Designing a minibinder against GTP cyclohydrolase I

The target, GTP cyclohydrolase I from Pseudomonadota, possibly one domain of it: MIVLRDIAFISHCEHHILPVVGKAHVAYLPAKRVVGISKLARVVESFAKRLQIQERMTAQIANAIENALQPRGIAVVIEAEHQCMTTRGVMKPGVSMVTSRMLGAFRDDAKTRLEFESIIGKRPATRI

The starting binder, 63 residues long: YIEEMDDKEFLEAIMEYLEKEKEKQKKKLEKIGGKDKETIIELREYAEELEEVYEDFEEMMEE

Computed backbone of the complex, before any changes:
């Protein structure tokens, strides 16, 4: 599996007064085609900088890559801090929203999914 | 025999996906009409997002 981990982004959506700061993790299992790592990262960043709804954007990235590469599977995880989440604009440090979209082998095969999760940050999962 | 996809071919495929998504949102907006103001606002915002992302990829294509 090919994994791009810790793709940093800052959202520049006109809809948000404060930027959304986060990172994306993307993995795919190639079938016939691969793409250059830097171009894939730039594509993910381009989606992420326009973030309005995190769950929807997570799906957009996964679906777009599936359409382009037709991989055996694609997984996208986004973790972002939404600074405008409170009614009073109060910042809550350390709070982040995590969304994921898993297609093909990542949806259908638990071993593939667990491998991806291990690569991107399952190390804390063995802790309290 | 895994082949590397040309960067422009990859970007064109991404933009094709976005065109399909833009068309889906346009059809949803036409179908709803004026029934649910919150849903209409959300669909319009999503359509604007898709257009902006598409334009970013057009610029990337010219690199």
């Amino acid at each position: 599996m090919i994994v791009l981990r810790d793709i940093a982004f800052i959202s520049h959506c006109e809809h948000h007064i404060l930027p959304v700061v986060g990172k994306a993790h993307v993995a795919y299992l190639p079938a016939k085609r691969v793409v250059g790592i830097s171009k894939l990262a730039r594509v993910v960043e381009s989606f992420a900088k326009r973030l309005q709804i995190q769950e929807r954007m997570t799906a957009q990235i996964a679906n777009a890559i599936e359409n382009a590469l037709q991989p055996r599977g694609i997984a996208v995880v986004i973790e972002a801090e939404h600074q405008c989440m409170t009614t009073r604009g109060v910042m809550k440090p350390g709070v982040s929203m995590v969304t994921s979209r898993m297609l093909g082998a990542f949806r259908d095969d638990a071993k593939t999914r667990l491998e991806f999760e291990s690569i991107i940050g399952k190390r804390p999962a063995t802790r309290i | 025999y895994i082949e590397e996809m040309d960067d422009k071919e990859f970007l064109e495929a991404i933009m094709e996906y976005l065109e399909k998504e833009k068309e889906k949102q346009k059809k949803k907006l036409e179908k709803i009409g004026g029934k649910d103001k919150e849903t209409i606002i959300e669909l319009r915002e999503y359509a604007e997002e898709l257009e902006e992302v598409y334009e970013d990829f057009e610029e990337m294509m010219e690199e």

The binder lays two helices across a helical face of the target, where L40, V43, F47, A64, A68 and L69 form a hydrophobic patch bordered by K39, R42, R50, R56 and Q60. Its N-terminal loop runs alongside target K32 to V34. All structures and binding effects described here are predictions, not measurements.

Each mutant is built on and compared with the template, the best design up to that point. Residues belong to the binder unless marked as the target's.

What happens with E4R and Y54F, when E4 rests against target V34 and Y54 has no lasting target contact? The mutant is predicted to bind better and becomes the template. R4 only grazes target V34 and G36, F54 stays off the interface, and salt bridges from E49 and E52 to the target disappear. The contacts do not explain the gain.

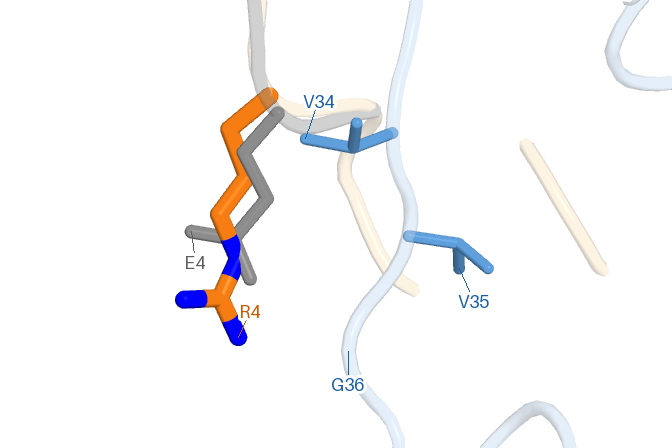
E4R near target V34, V35 and G36, with the old side chain gray, the new one orange and target residues blue. Each close-up shows one of several predicted models, with close polar atoms joined by dashes; a bond that most other predictions lack is treated as absent in the text.

How do A13L, Y46N and E59D fare? A13 touches target A68, Y46 lies against target R56 and hydrogen-bonds to target Q60, and E59 has no steady partner. Computed binding goes down, so the template stays. L13 adds a backbone hydrogen bond to target N67, while N46 bonds to target R56 instead of Q60. The shorter side chain at 46 may cost more than these bonds return.

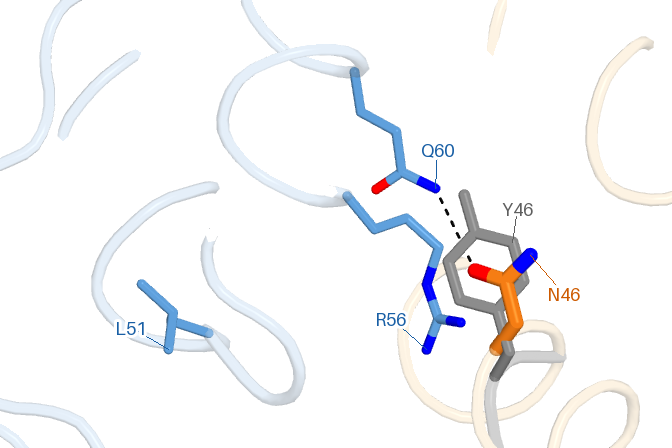
Y46N with target L51, R56 and Q60.

What if A13W, beside target A68, comes with D56L and M60D? D56 forms salt bridges with target K49 and R50, and M60 leans on target R42. The combination is predicted to be very damaging, and the binder cannot be placed reliably. Crowding by tryptophan and the loss of favorable charge pairs are both plausible causes.

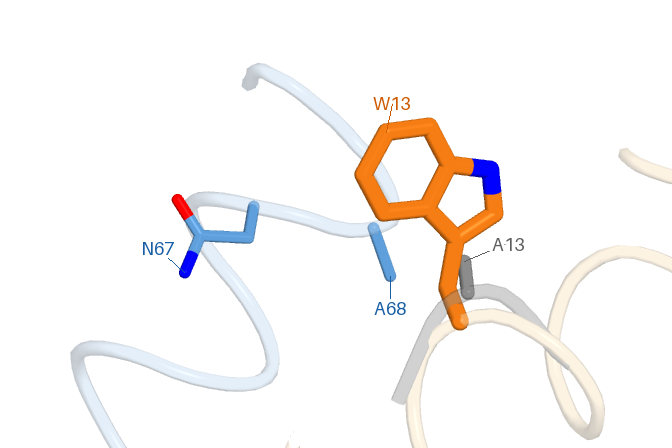
A13W with target N67 and A68.

Consider Y17W, E42A and F57M. Y17 covers target Q60, N63, A64 and N67 and hydrogen-bonds to the glutamine, E42 is off the interface, and F57 touches target V43, S46 and F47. Which way does the prediction move? This mutant comes out ahead and is the new template. W17 keeps the tyrosine's neighbors, without that bond, and also reaches target F47. M57 retains only target V43, while D56 gains a hydrogen bond to target S46. The larger ring may cover the hydrophobic patch better, though no substitution is tested alone.

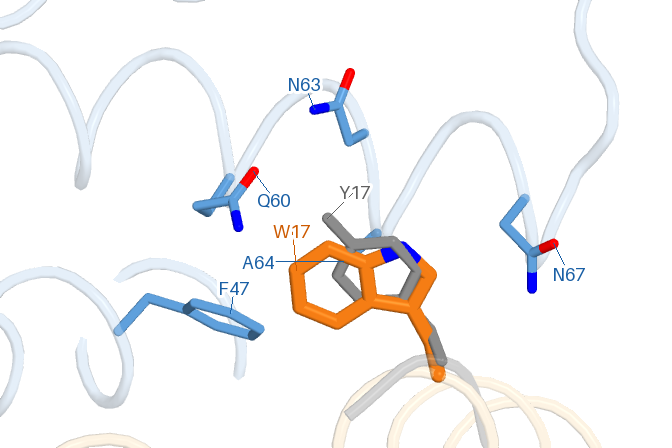
Y17W with target F47, Q60, N63, A64 and N67.

What comes of L11Y and L43I, where L11 sits against target K39 and L43 makes no steady target contact? Computed binding falls sharply, and both are discarded. Y11 merely brushes target K39, R42 and V43, and a hydrogen bond from E21 to target Q60 is lost. Leucine may fit the lysine's hydrocarbon stem better than a rigid ring does.

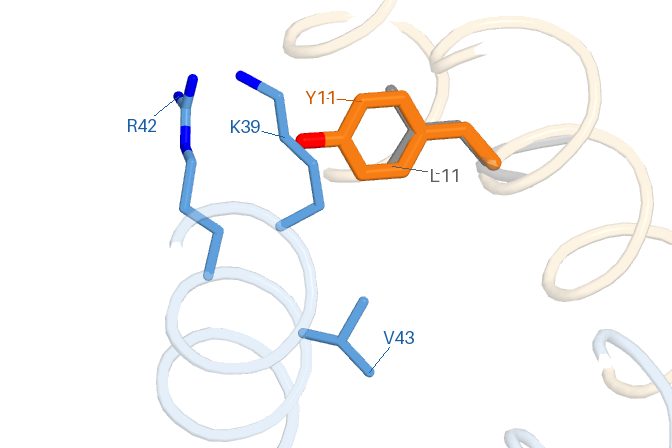
L11Y with target K39, R42 and V43.

How about L11D, again beside target K39, together with E52W, which replaces a residue touching target R50? The pair is computed to be highly unfavorable, with no dependable binding position. Aspartate could in principle pair with the lysine, but it gives up leucine's nonpolar surface, and W52 removes an acid next to an arginine.

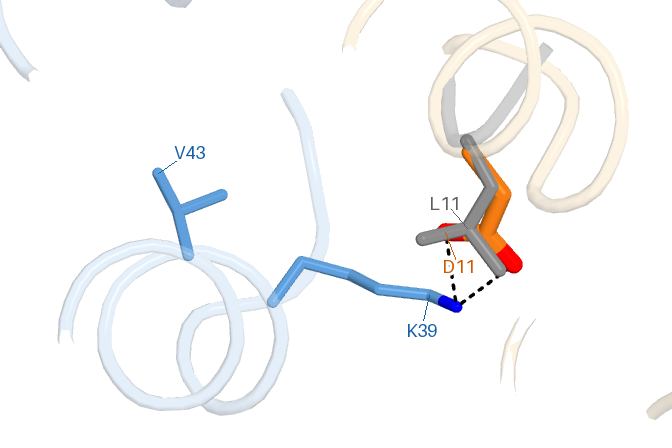
L11D with target K39 and V43.

W17 spans target F47, Q60, N63, A64 and N67, E48 lies near the like-charged target E14, and E63 forms a salt bridge with target R42. What do W17A, E48N and E63W do? The mutant is predicted to bind far worse, and its placement is uncertain. Shrinking the broad ring to a methyl group probably outweighs any relief of repulsion, though the lost salt bridge may matter too.

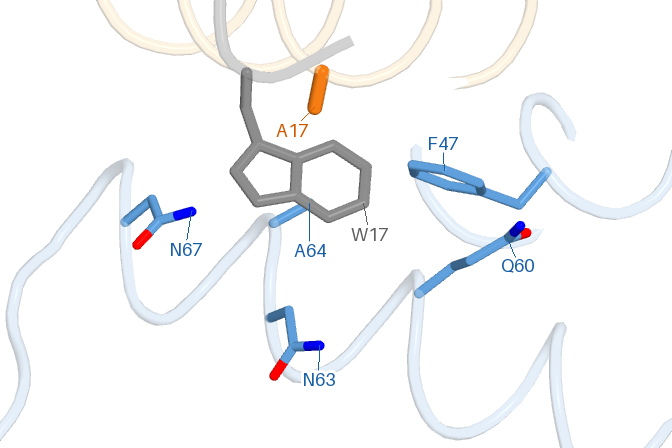
W17A with target F47, Q60, N63, A64 and N67.

What about I2P, M5I and E38R? I2 touches target P30, R33 and V34, M5 touches target R33 and pairs its backbone with target V34, and E38 has no target partner. The prediction puts this mutant behind the template. P2 keeps the same neighbors, and I5 adds target V35 and L69, so local contacts do not explain the drop. Farther away, E21 loses its bond to target Q60.

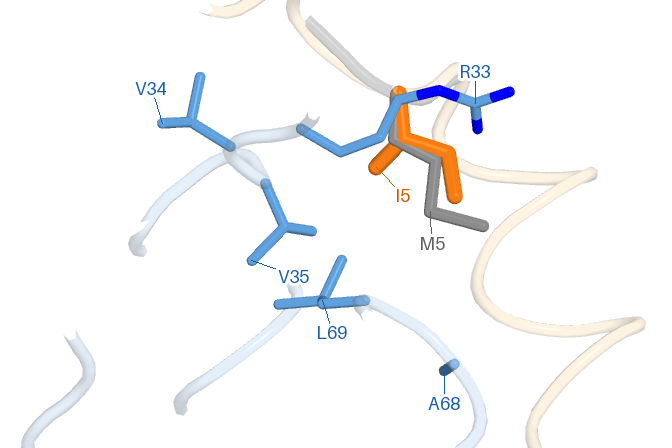
M5I with target R33, V34, V35, A68 and L69.

Y46 now lies against target L51 and R56 and bonds to target Q60, while L50 just grazes target L51. Where do Y46D and L50F lead? Computed binding goes down steeply. D46 forms a salt bridge with target R56 and F50 meets target Q60, but the hydrogen bonds from positions 46 and 21 to that glutamine vanish. A charge pair seems a poor trade for the tyrosine's reach.

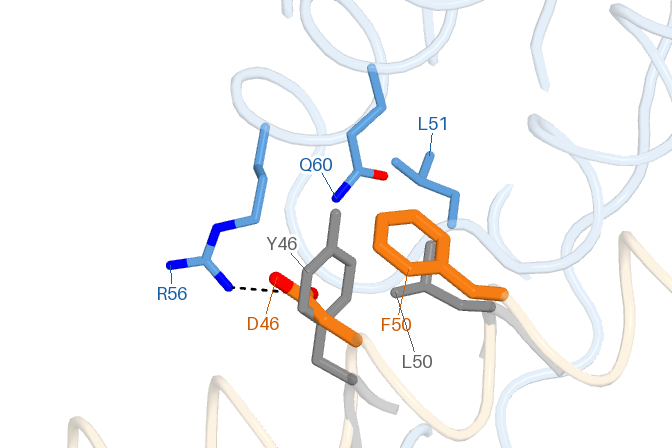
Y46D and L50F with target L51, R56 and Q60.

What follows from R4L and E45R, given that R4 skims target V34 and G36 and E45 hydrogen-bonds to target H15? The mutant is predicted to bind worse. L4 settles against target V34 and V35, but R45 finds no partner, and E49 loses its bond to the backbone of target Q52. These polar links may be worth more than extra packing in the loop.

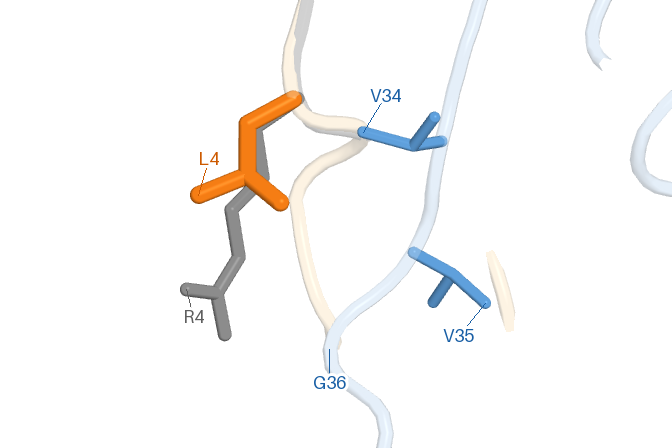
R4L with target V34, V35 and G36.

D7 rests against target K39, and E21 bonds to target Q60. What is the effect of D7H and E21D? They are predicted to be severely damaging, and no trustworthy complex emerges. Histidine removes a negative charge beside the lysine, and aspartate may be too short to reach the glutamine.

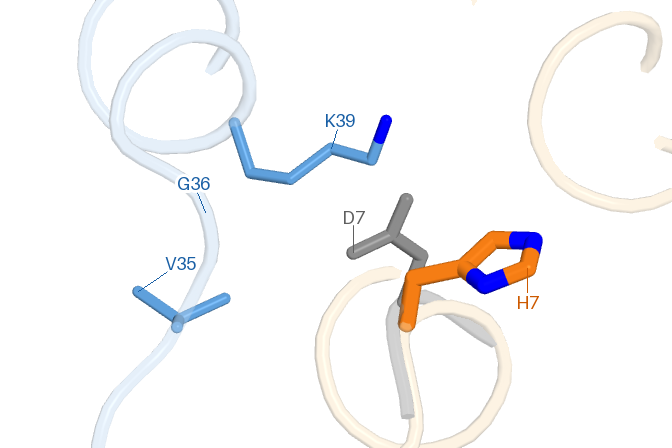
D7H with target V35, G36 and K39.

How does the prediction respond to Y46R and M60R, which replace the tyrosine at target L51, R56 and Q60 and the methionine on target R42 and V43? The mutant comes out far behind. R46 sits near target R56, and R60 near target R42 and K49. Repulsion between these positive charges likely outweighs the salt bridge R60 makes with target E45.

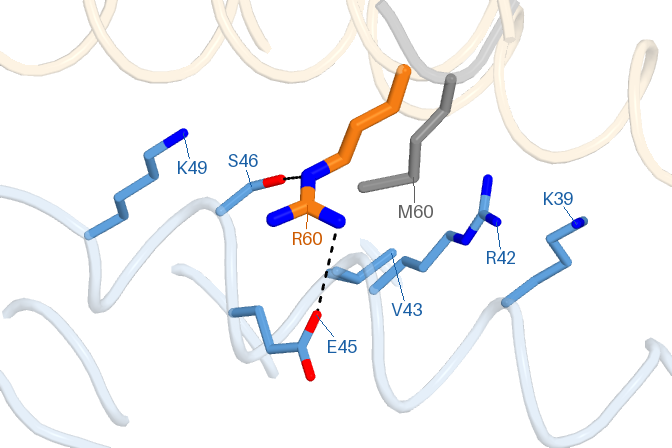
M60R with target K39, R42, V43, E45, S46 and K49.

Take E21L, V53I and M57Y. E21 bonds to target Q60, V53 touches target F47 and R50, and M57 touches target V43. What results? Computed binding drops greatly, leaving the binder's position in doubt. Leucine cannot make the side-chain hydrogen bond, and the larger residues may crowd the interface. Since phenylalanine was accommodated at 57 earlier, a ring there is not enough to explain it.

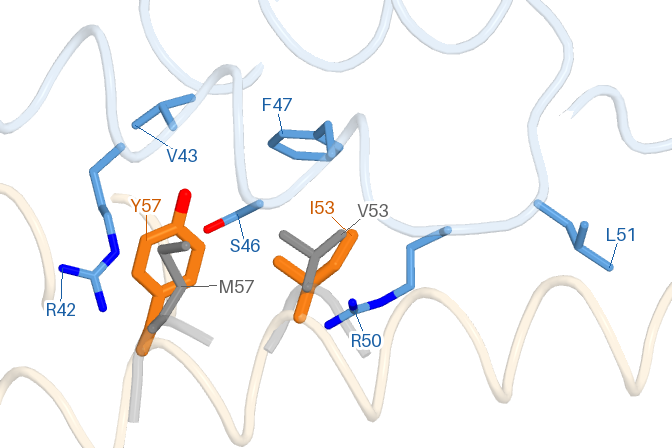
V53I and M57Y with target R42, V43, S46, F47, R50 and L51.

What do E52D, M60L and E63H bring, when E52 touches target R50, M60 touches target R42 and V43, and E63 pairs with target R42? The set is computed to be strongly unfavorable. D52 keeps its neighbor, but L60 no longer reaches target V43, and H63 trades the salt bridge for a glancing contact with target K39. This end of the helix may depend on methionine's length and glutamate's charge.

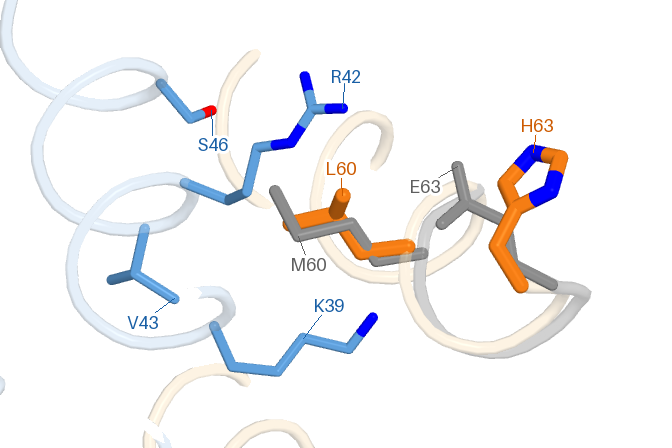
M60L and E63H with target K39, R42, V43 and S46.

F10 nestles among target V35, L40, V43, A68 and L69, while E49 lies along target R50, L51 and Q52 and bonds to the last one's backbone. How do F10H and E49Q turn out? The mutant is predicted to bind much worse, with no convincing arrangement on the target. A smaller, polar ring probably suits this hydrophobic pocket poorly, and Q49 also removes a charge near the arginine.

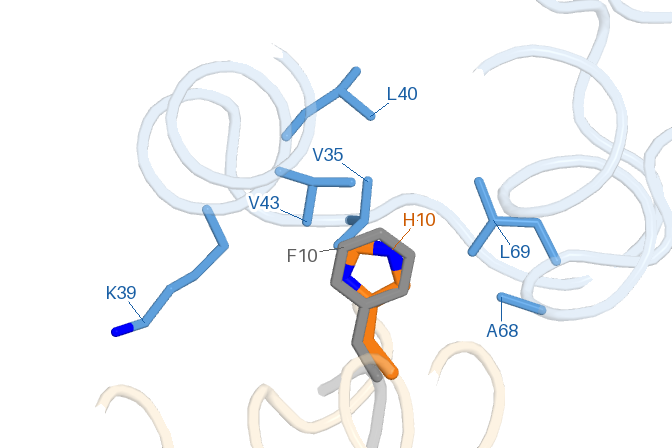
F10H with target V35, K39, L40, V43, A68 and L69.

What of D7Q, at target K39, combined with L50R, where the leucine lightly touches target L51? Computed binding is far lower, and the binder again has no reliable placement. Both substitutions make the binder more positive against a site rich in lysine and arginine, which may be the cause.

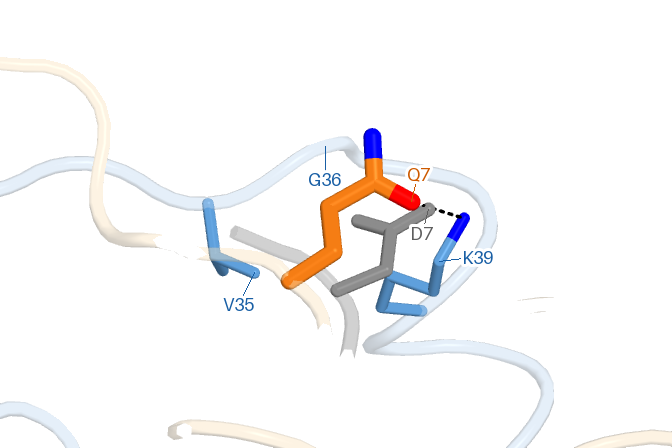
D7Q with target V35, G36 and K39.

M5 contacts target R33 and the backbone of target V34, E45 bonds to target H15, and E49 to the backbone of target Q52. What changes with M5Y, E45V and E49K? The prediction places this mutant far behind. Y5 keeps its backbone bond and adds target L69, but the bonds from 45 and 49 disappear, and K49 lies against target R50. Losing these acids is the likelier explanation.

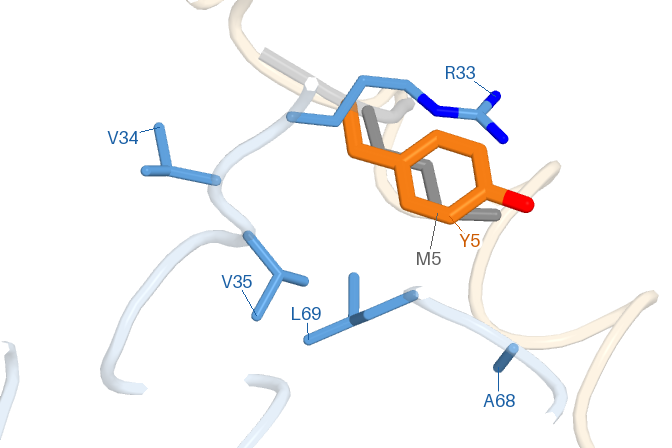
M5Y with target R33, V34, V35, A68 and L69.

What happens when F10I alters the residue among target V35, L40, V43, A68 and L69, and L50M the one grazing target L51? The pair is predicted to be heavily damaging. I10 reaches only target V35 and L69, and M50 just brushes target Q60. Together with the histidine mutant, this suggests that the pocket needs both size and hydrophobicity.

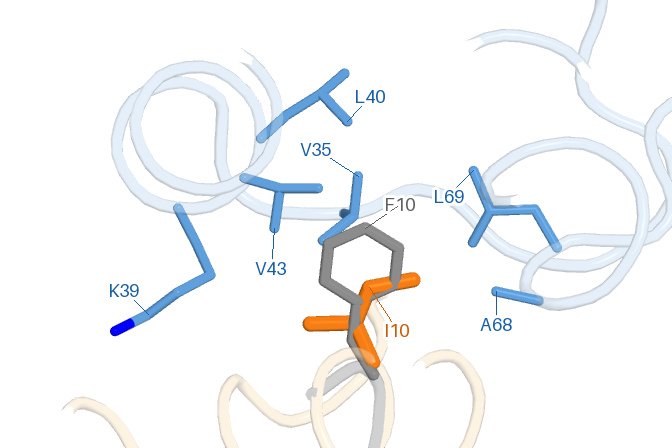
F10I with target V35, K39, L40, V43, A68 and L69.

The best design overall carries E4R, Y54F, Y17W, E42A and F57M. It is predicted to bind far better than the starting binder, with a confidently modelled interface.

Its sequence: YIERMDDKEFLEAIMEWLEKEKEKQKKKLEKIGGKDKETIIALREYAEELEEVFEDMEEMMEE

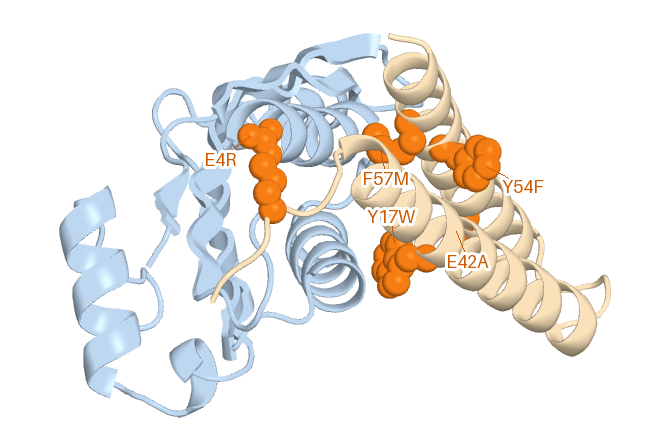
The final complex, with the target pale blue, the binder pale orange and side chains that differ from the start as orange spheres.

Because substitutions always come in groups, lessons about single positions remain inferences. The predictions favor a hydrophobic center: phenylalanine at 10 in the pocket around target L40 and V43, tryptophan at 17 reaching target F47, leucine at 11 against target K39, and methionine at 60 reaching target V43. I14, L18, V53 and M57 complete this surface, and the N-terminal loop pairs its backbone with target K32 and V34.

Around that center, the predictions favor Y46 and E21 hydrogen-bonding to target Q60, E45 bonding to target H15, and acids at 7, 49, 56 and 63 facing the target's lysines and arginines. They disfavor shrinking the aromatic residues at 10, 17 and 46, adding bulk at 13, and placing positive charge opposite target R42, R50 or R56.